# Substitutions in a minibinder against an Enterococcus DUF1659 protein

The target was a DUF1659 domain-containing protein from Enterococcus, or possibly one domain of it. Its site combined a helix bearing both charged and hydrophobic side chains with neighbouring strands and loops. All statements about structure and binding here come from computational predictions, not measurements.

Target sequence: MIQKLGTKLQVQIEQAGEDKQKKVNFQNVIDNPPEADVVKLGEIMAELSQPGSSLDSVIMTVQSRITKEVE

Starting 84-residue minibinder: MSKKELLRKFKRRLKRKARKLKKSGMSKKDKVREADDEAERRVKEMKKKGFSLKDFDDPNSPASNLMLSFALLHMGKFDDLINQ

Computed backbone of the complex, before any changes:
């Protein structure tokens, strides 16, 4: 039996003139968010960043509980 | 107006938009387009009001919750947004 426990997102933003990326975390995301909607969220966050910033990627973490059936 | 109060105002406006889109006869593509336009307008206002990525350091902040609400609108999950 597989039980989904939750979905989290971490938006990775490339900032102009900086070596490290800025990371923005989101919790309590709905299950199975469509790729296009995840990318749109990331693009909005990049828009709020300093000029010259861009979306690098979004890391999605899905946690599930897997239990065996009892005979 | 404080950032916190502005975010509260934006959330109320987003719920109102969701109710309007839910009752509309618009296509899914048109509803998505309307959601994109709403998000663009609010993000421009947030930039003018001095919002930055620092406002999203706490994933439970009103700012972070507002962005998840924009995502719900974009997905067409109107009842989920309205009932927050």

Initially, binder helix 2 lay against target K40, E47 and L48, while helix 3 reached from the target's strands to its M45 and L48. Binder helix 4 covered target F26, I30 and D37. Each candidate was built on the incumbent, the best design so far, and compared with it.

## Candidate 1: L53D+N60I

Carrying L53D+N60I, the binder was predicted to be far weaker than the incumbent. Binder L53 had nestled among target residues including I13, V24, M45 and L48, while N60 only grazed target Q27 and N28. No reliable pose emerged. Burying a carboxylate among hydrophobic groups was a plausible cost, though N60I may have contributed.

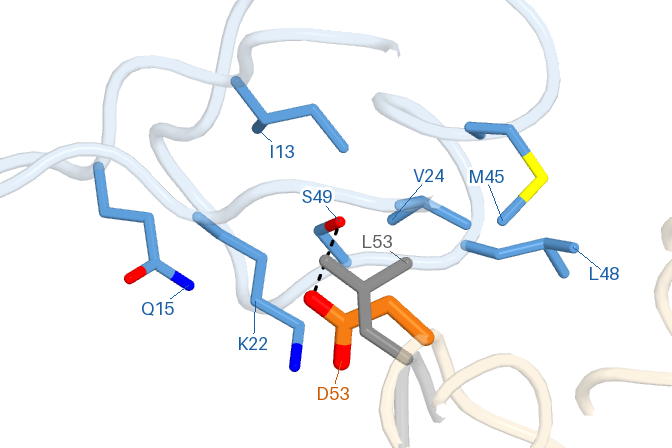
L53D near target V24, M45 and L48, with the old side chain gray, the new one orange and target residues blue. Each close-up shows one of several predicted models, with close polar atoms joined by dashes; the text follows the consensus of the predictions, so the two can differ.

## Candidate 2: K47N+H74Y

Here K47N+H74Y was examined, and predicted binding was greatly diminished. Binder K47 had rested on target L48, and H74 had hydrogen-bonded to target D37. The binder shifted, so that N47 bonded to target Q27 and N28, and Y74 to target K22. These new bonds apparently did not make up for lost contacts, including salt bridges to target K40 and K22.

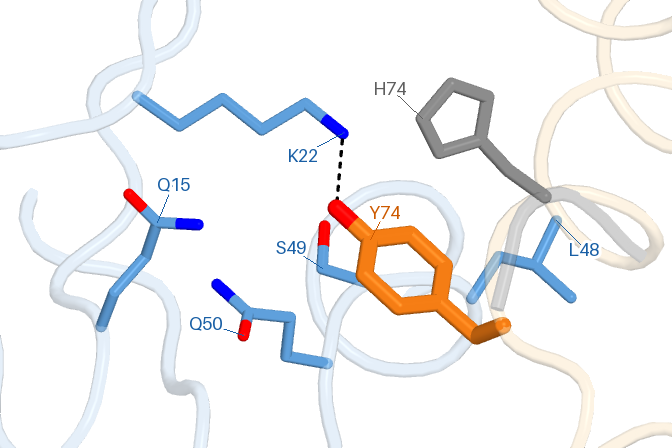
H74Y near target Q15, K22 and L48, with the old binder laid onto the new pose.

## Candidate 3: F10I+D80H

What F10I+D80H did was boost predicted binding, and this candidate became the incumbent. Binder position 10 had no stable target contact with either side chain. H80, unlike the aspartate, leaned on target I30, plausibly because a ring suits a hydrophobic neighbour better than a carboxylate does. Binder F70 also gained target I44, and N65 and L68 engaged target N28, although D57 lost its salt bridge. Neither substitution could be credited alone.

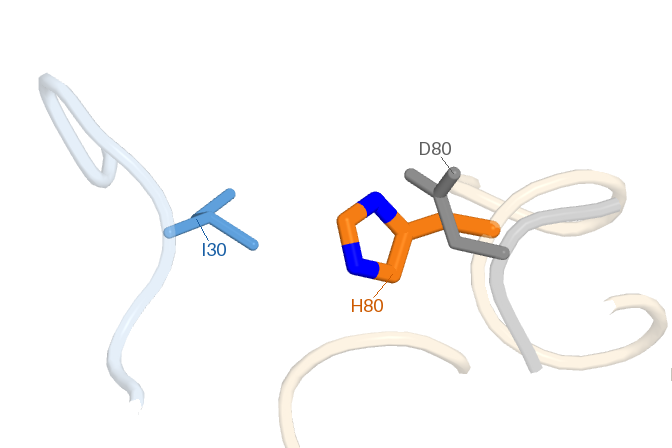
D80H beside target I30.

## Candidate 4: N60E+L68V

The N60E+L68V variant was predicted to bind far worse. In the incumbent, N60 hydrogen-bonded to target Q27 and N28, and L68 lay against target F26, N28 and V29. The variant could not be placed with confidence. Valine may have been too short for that surface, and glutamate lacks asparagine's side-chain hydrogen-bond donor.

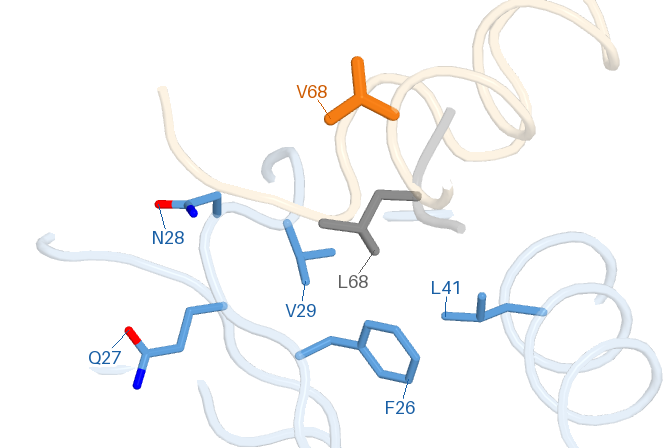
L68V laid onto the earlier pose, near target F26, N28 and V29.

## Candidate 5: A71R+H80I

With A71R+H80I, the design was expected to bind much more weakly than the incumbent. Binder A71 had lightly brushed target D37 and L41, and H80 had covered target I30. No dependable pose was found. Arginine might have paired with target D37, but perhaps lacked room where only a methyl group had been.

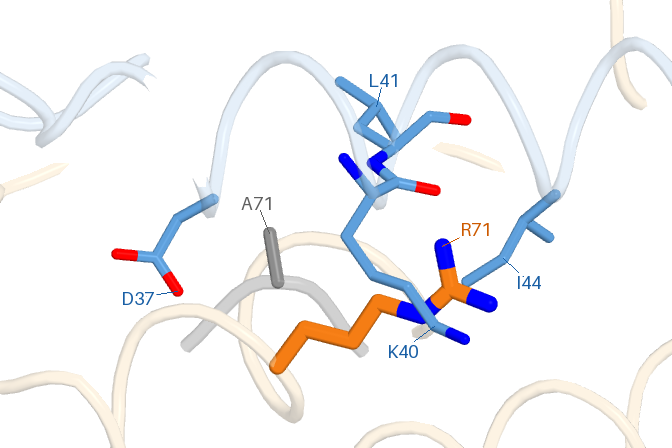
A71R laid onto the earlier pose, near target D37, K40, L41 and I44.

## Candidate 6: F56R+H74W

When F56R+H74W was examined, computed binding fell sharply. Binder F56 had pressed against target M45 and L48, and H74 had bonded to target D37. The variant's placement was uncertain. A charge facing that hydrophobic patch was a likely penalty, and the bulky tryptophan may have added another.

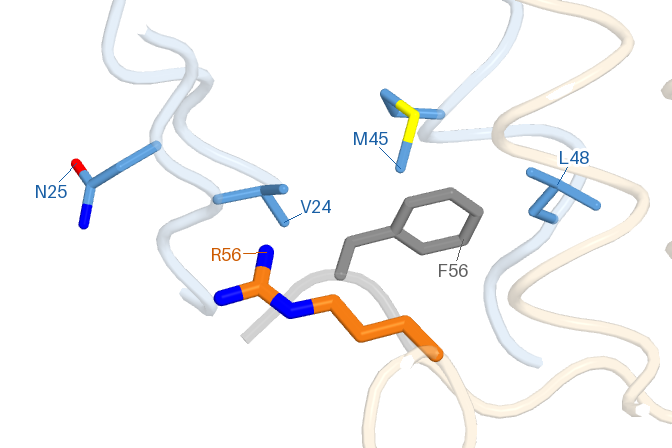
F56R laid onto the earlier pose, near target V24, M45 and L48.

## Candidate 7: L53Q+F56G+L72V

The effect of L53Q+F56G+L72V was to reduce predicted binding severely. Binder L53 and F56 had together covered target V24, M45 and L48, while L72 met target I30. No convincing complex formed in the prediction. All three substitutions removed hydrophobic surface, which probably left too little to seat the binder.

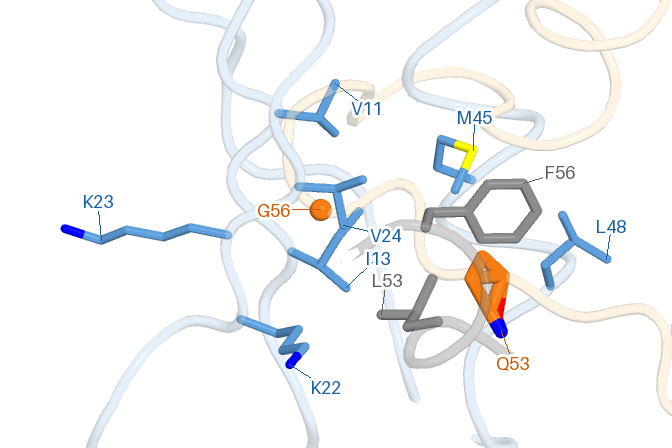
L53Q+F56G laid onto the earlier pose, near target I13, V24, M45 and L48.

## Candidate 8: K47R+F51L

The K47R+F51L variant bound far worse in the prediction. Binder R47 hydrogen-bonded to the backbone of target E47 and lay on target L48, both of which the lysine had only skimmed. Position 51 stayed marginal. Elsewhere, binder D57 regained its salt bridge, but P59 lost target F26 and N60 lost its bonds to target Q27 and N28. This mix of gains and losses did not readily explain so large a drop.

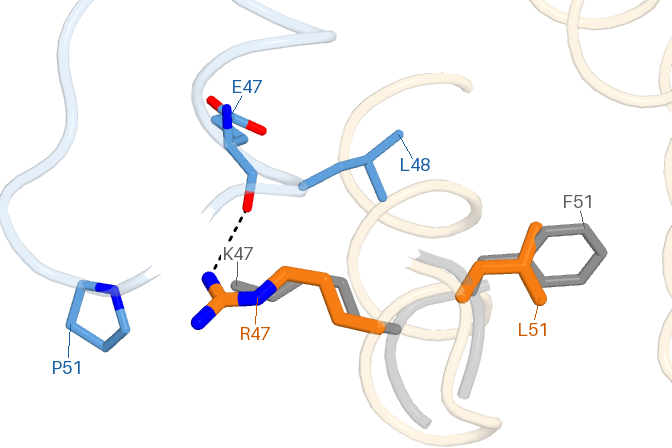
K47R+F51L near target E47, L48 and P51.

## Candidate 9: D36L+F51L+L68F

Carrying D36L+F51L+L68F, the binder was modelled as far weaker than the incumbent. It adopted a different pose, in which position 36 traded its salt bridge with target K40 for contact with target D37 and L41. Binder L51 and F68 made no stable target contact. Losing the charge pair, or the leucine's fit against target F26, may have dislodged it.

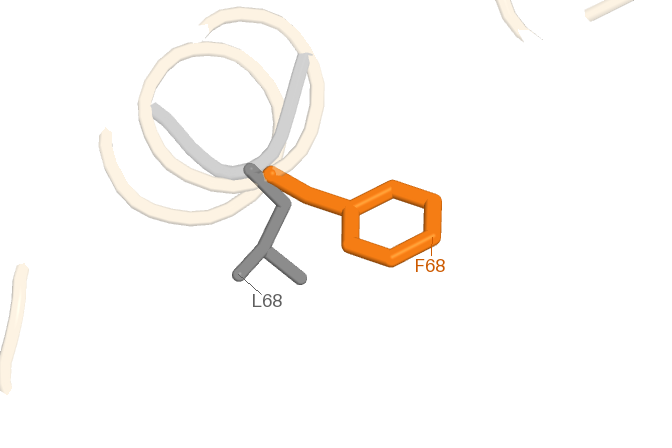
L68F, with the old binder laid onto the new pose and no target residue near enough to draw.

## Candidate 10: K47E+L68Y+K77I

Here K47E+L68Y+K77I was examined, and modelled binding was strongly diminished. Binder K47 and K77 had been peripheral, whereas L68 had sat against target F26, N28 and V29. The new pose was unreliable. Tyrosine may have crowded the leucine's niche, and the new glutamate may have repelled the target's own E47.

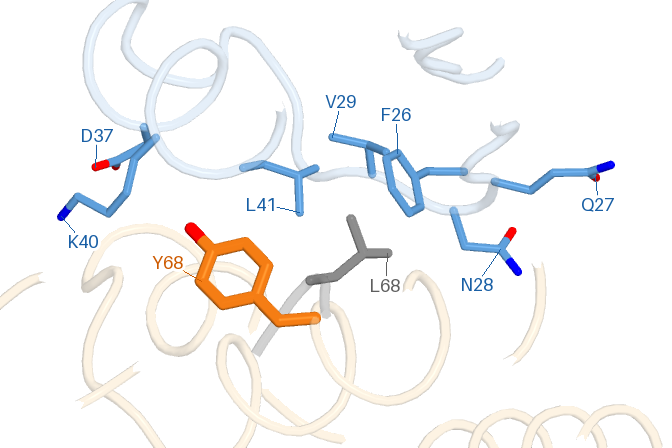
L68Y near target F26, N28, V29 and L41.

## Candidate 11: N60F+L68S

What N60F+L68S did was cut predicted binding steeply. Phenylalanine could not supply binder N60's side-chain hydrogen bonds to target Q27 and N28, and serine offered little of L68's hydrophobic bulk against target F26. Either loss could have mattered, but no trustworthy pose was available to distinguish them.

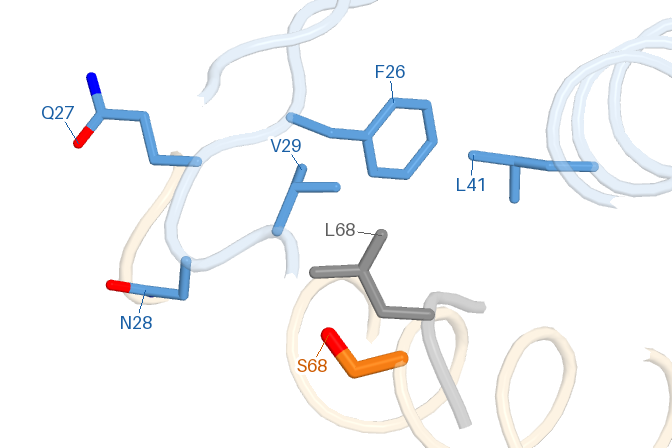
L68S laid onto the earlier pose, near target F26, Q27 and N28.

## Candidate 12: F56V+H74Y

The F56V+H74Y variant was expected to bind much worse. It had no well-defined pose. Valine kept binder position 56 hydrophobic but probably lacked the reach to target M45 and L48. Tyrosine may also have been unable to reproduce binder H74's bond to target D37, as in candidate 2.

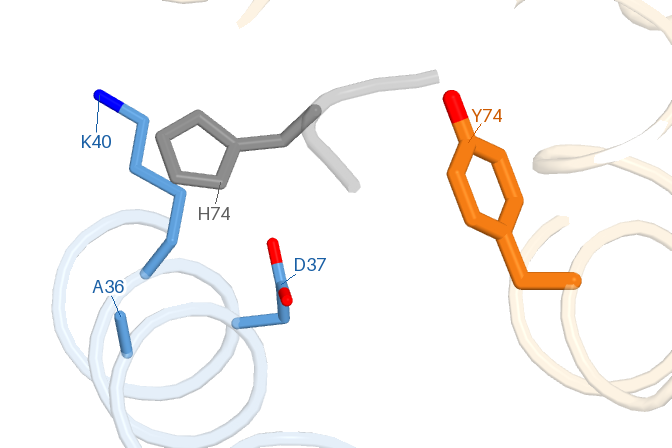
H74Y laid onto the earlier pose, near target A36, D37 and K40.

## Candidate 13: M67F+H74R+H80E

Carrying M67F+H74R+H80E, the binder was predicted to be stronger than the incumbent, and replaced it. Binder F67 kept methionine's contacts with target F26 and M45 and added L41 and I44. R74 turned the hydrogen bond with target D37 into a salt bridge and bonded to the backbone of target A36. Binder E80 let go of target I30, and D36, N60 and N65 lost polar interactions. Fuller hydrophobic packing and the new charge pair plausibly outweighed those losses, though no substitution was isolated.

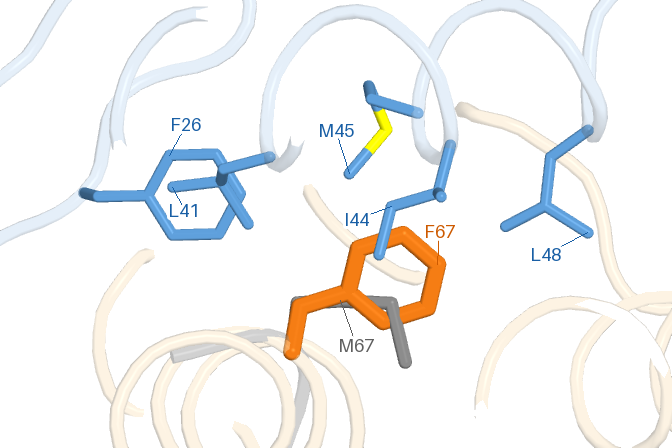
M67F among target F26, L41, I44 and M45.

## Candidate 14: L53Q+D57E

When L53Q+D57E was examined, predicted binding dropped greatly. Binder L53 had contacted target I13, K22, V24, M45 and S49, while D57 scarcely reached target K22. The resulting pose was doubtful. As in candidates 1 and 7, a polar residue at position 53 seemed ill suited to this largely hydrophobic patch.

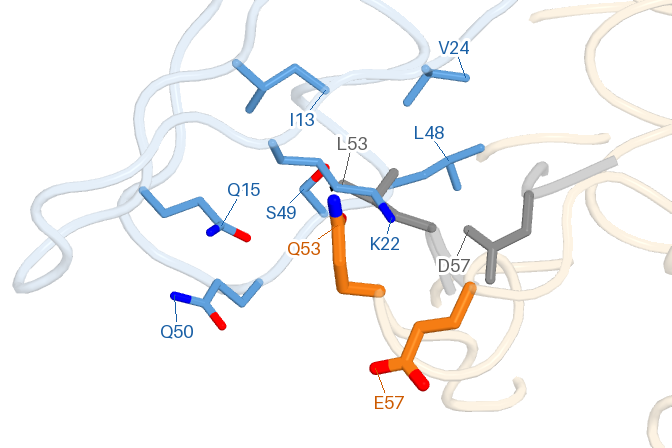
L53Q+D57E near target I13, K22, V24 and S49.

## Candidate 15: R42M+E80H

The effect of R42M+E80H was to boost computed binding, making this the incumbent. Binder M42 brushed target I44, where arginine had made no stable contact, and the restored H80 again covered target I30. Binder F70 gained target K40, while L53 lost target M45 and P59 lost target N25. Histidine at 80 had now accompanied two gains, which suggested a benefit without separating it from its partners.

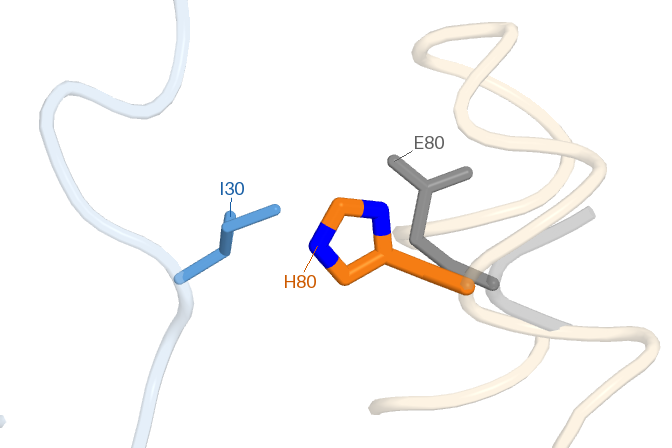
E80H beside target I30.

## Candidate 16: K28L+M42Y+F56L

The K28L+M42Y+F56L variant was computed to bind far worse. Binder K28 had made no lasting target contact and M42 only a faint one, but F56 had spanned target V24, F26, M45 and L48. No credible pose resulted. Even leucine may have been unable to replace that broad ring, although the other substitutions could have shared the blame.

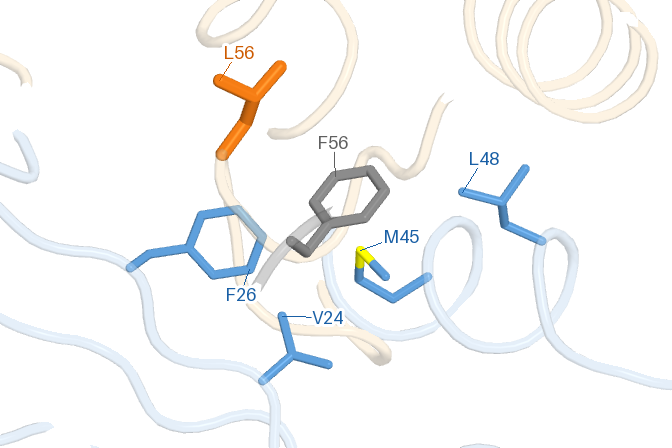
F56L laid onto the earlier pose, near target V24, F26, M45 and L48.

## Candidate 17: F51K+L68S

With F51K+L68S, the binder was predicted to be much weaker than the incumbent. Binder F51 had only grazed target L48, while L68 rested on target F26. The variant's position remained unresolved. Serine again probably left target F26 poorly covered, and lysine may have unsettled the binder's loop.

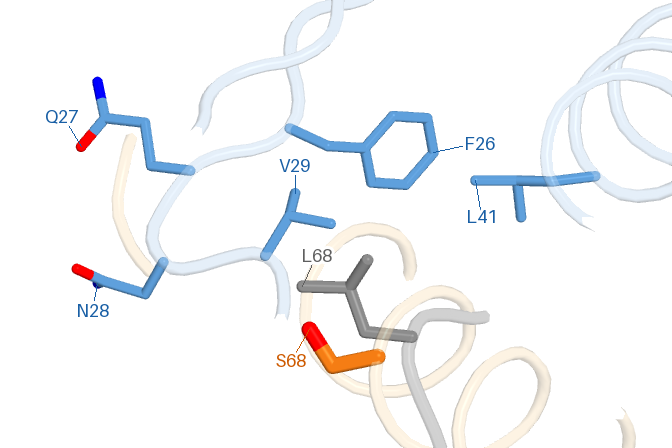
L68S laid onto the earlier pose, near target F26, V29 and L41.

## Candidate 18: F67M+F70W+R74H

Here F67M+F70W+R74H was examined. Predicted binding was essentially unaffected, and the incumbent stayed. Binder M67 now reached the same target residues as F67, and W70 added target L41 to K40 and I44. H74 hydrogen-bonded to target D37, giving up arginine's salt bridge and backbone bond. The larger ring may have offset the reversions; in any case, F67 and R74 were dispensable in this combination.

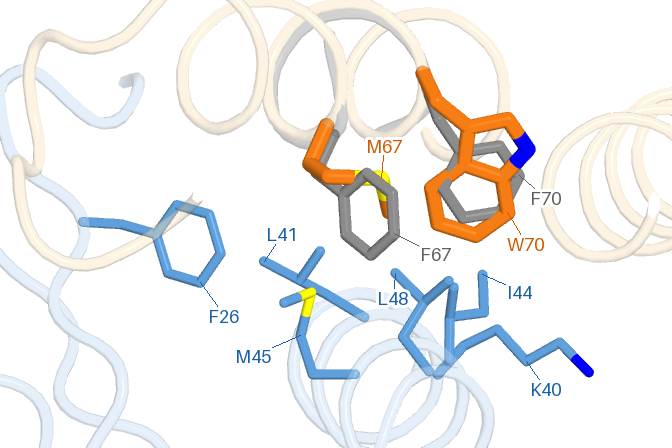
F67M+F70W near target F26, K40, L41, I44 and M45.

## The best design and what the target wants

Candidate 15 was best overall, with far better predicted binding than the start, from which it differed by F10I+R42M+M67F+H74R+D80H.

Final sequence: MSKKELLRKIKRRLKRKARKLKKSGMSKKDKVREADDEAERMVKEMKKKGFSLKDFDDPNSPASNLFLSFALLRMGKFDHLINQ

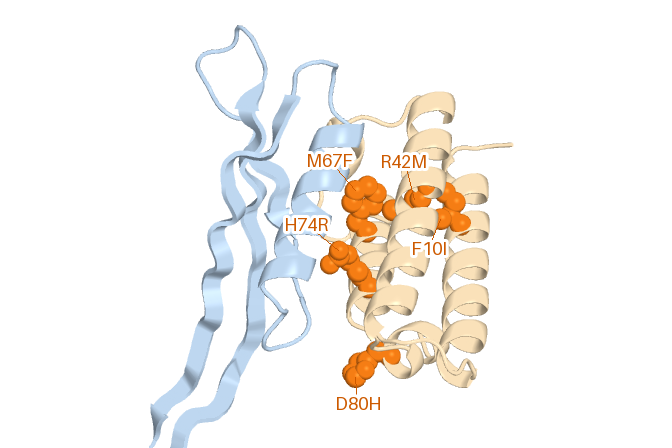
The whole final complex, with the target pale blue, the binder pale orange and side chains that differ from the start as orange spheres.

Because substitutions always came in groups, preferences at single positions remain inferences. The predictions favored a broad hydrophobic face on binder helices 3 and 4. It comprised leucine at 53 against target I13 and V24, phenylalanine at 56 over target M45 and L48, and leucine at 68 on target F26. Phenylalanine at both 67 and 70 served near target I44, as did methionine paired with tryptophan.

Around that core, they favored arginine or histidine at binder 74 to bond with target D37, and L72, M75 and probably H80 around target I30. The better designs also retained binder D36, K47, F51, N60 and the small A71. The predictions argued against polar residues at 53, charged or smaller ones at 56, smaller or aromatic ones at 68, and tyrosine or tryptophan at 74.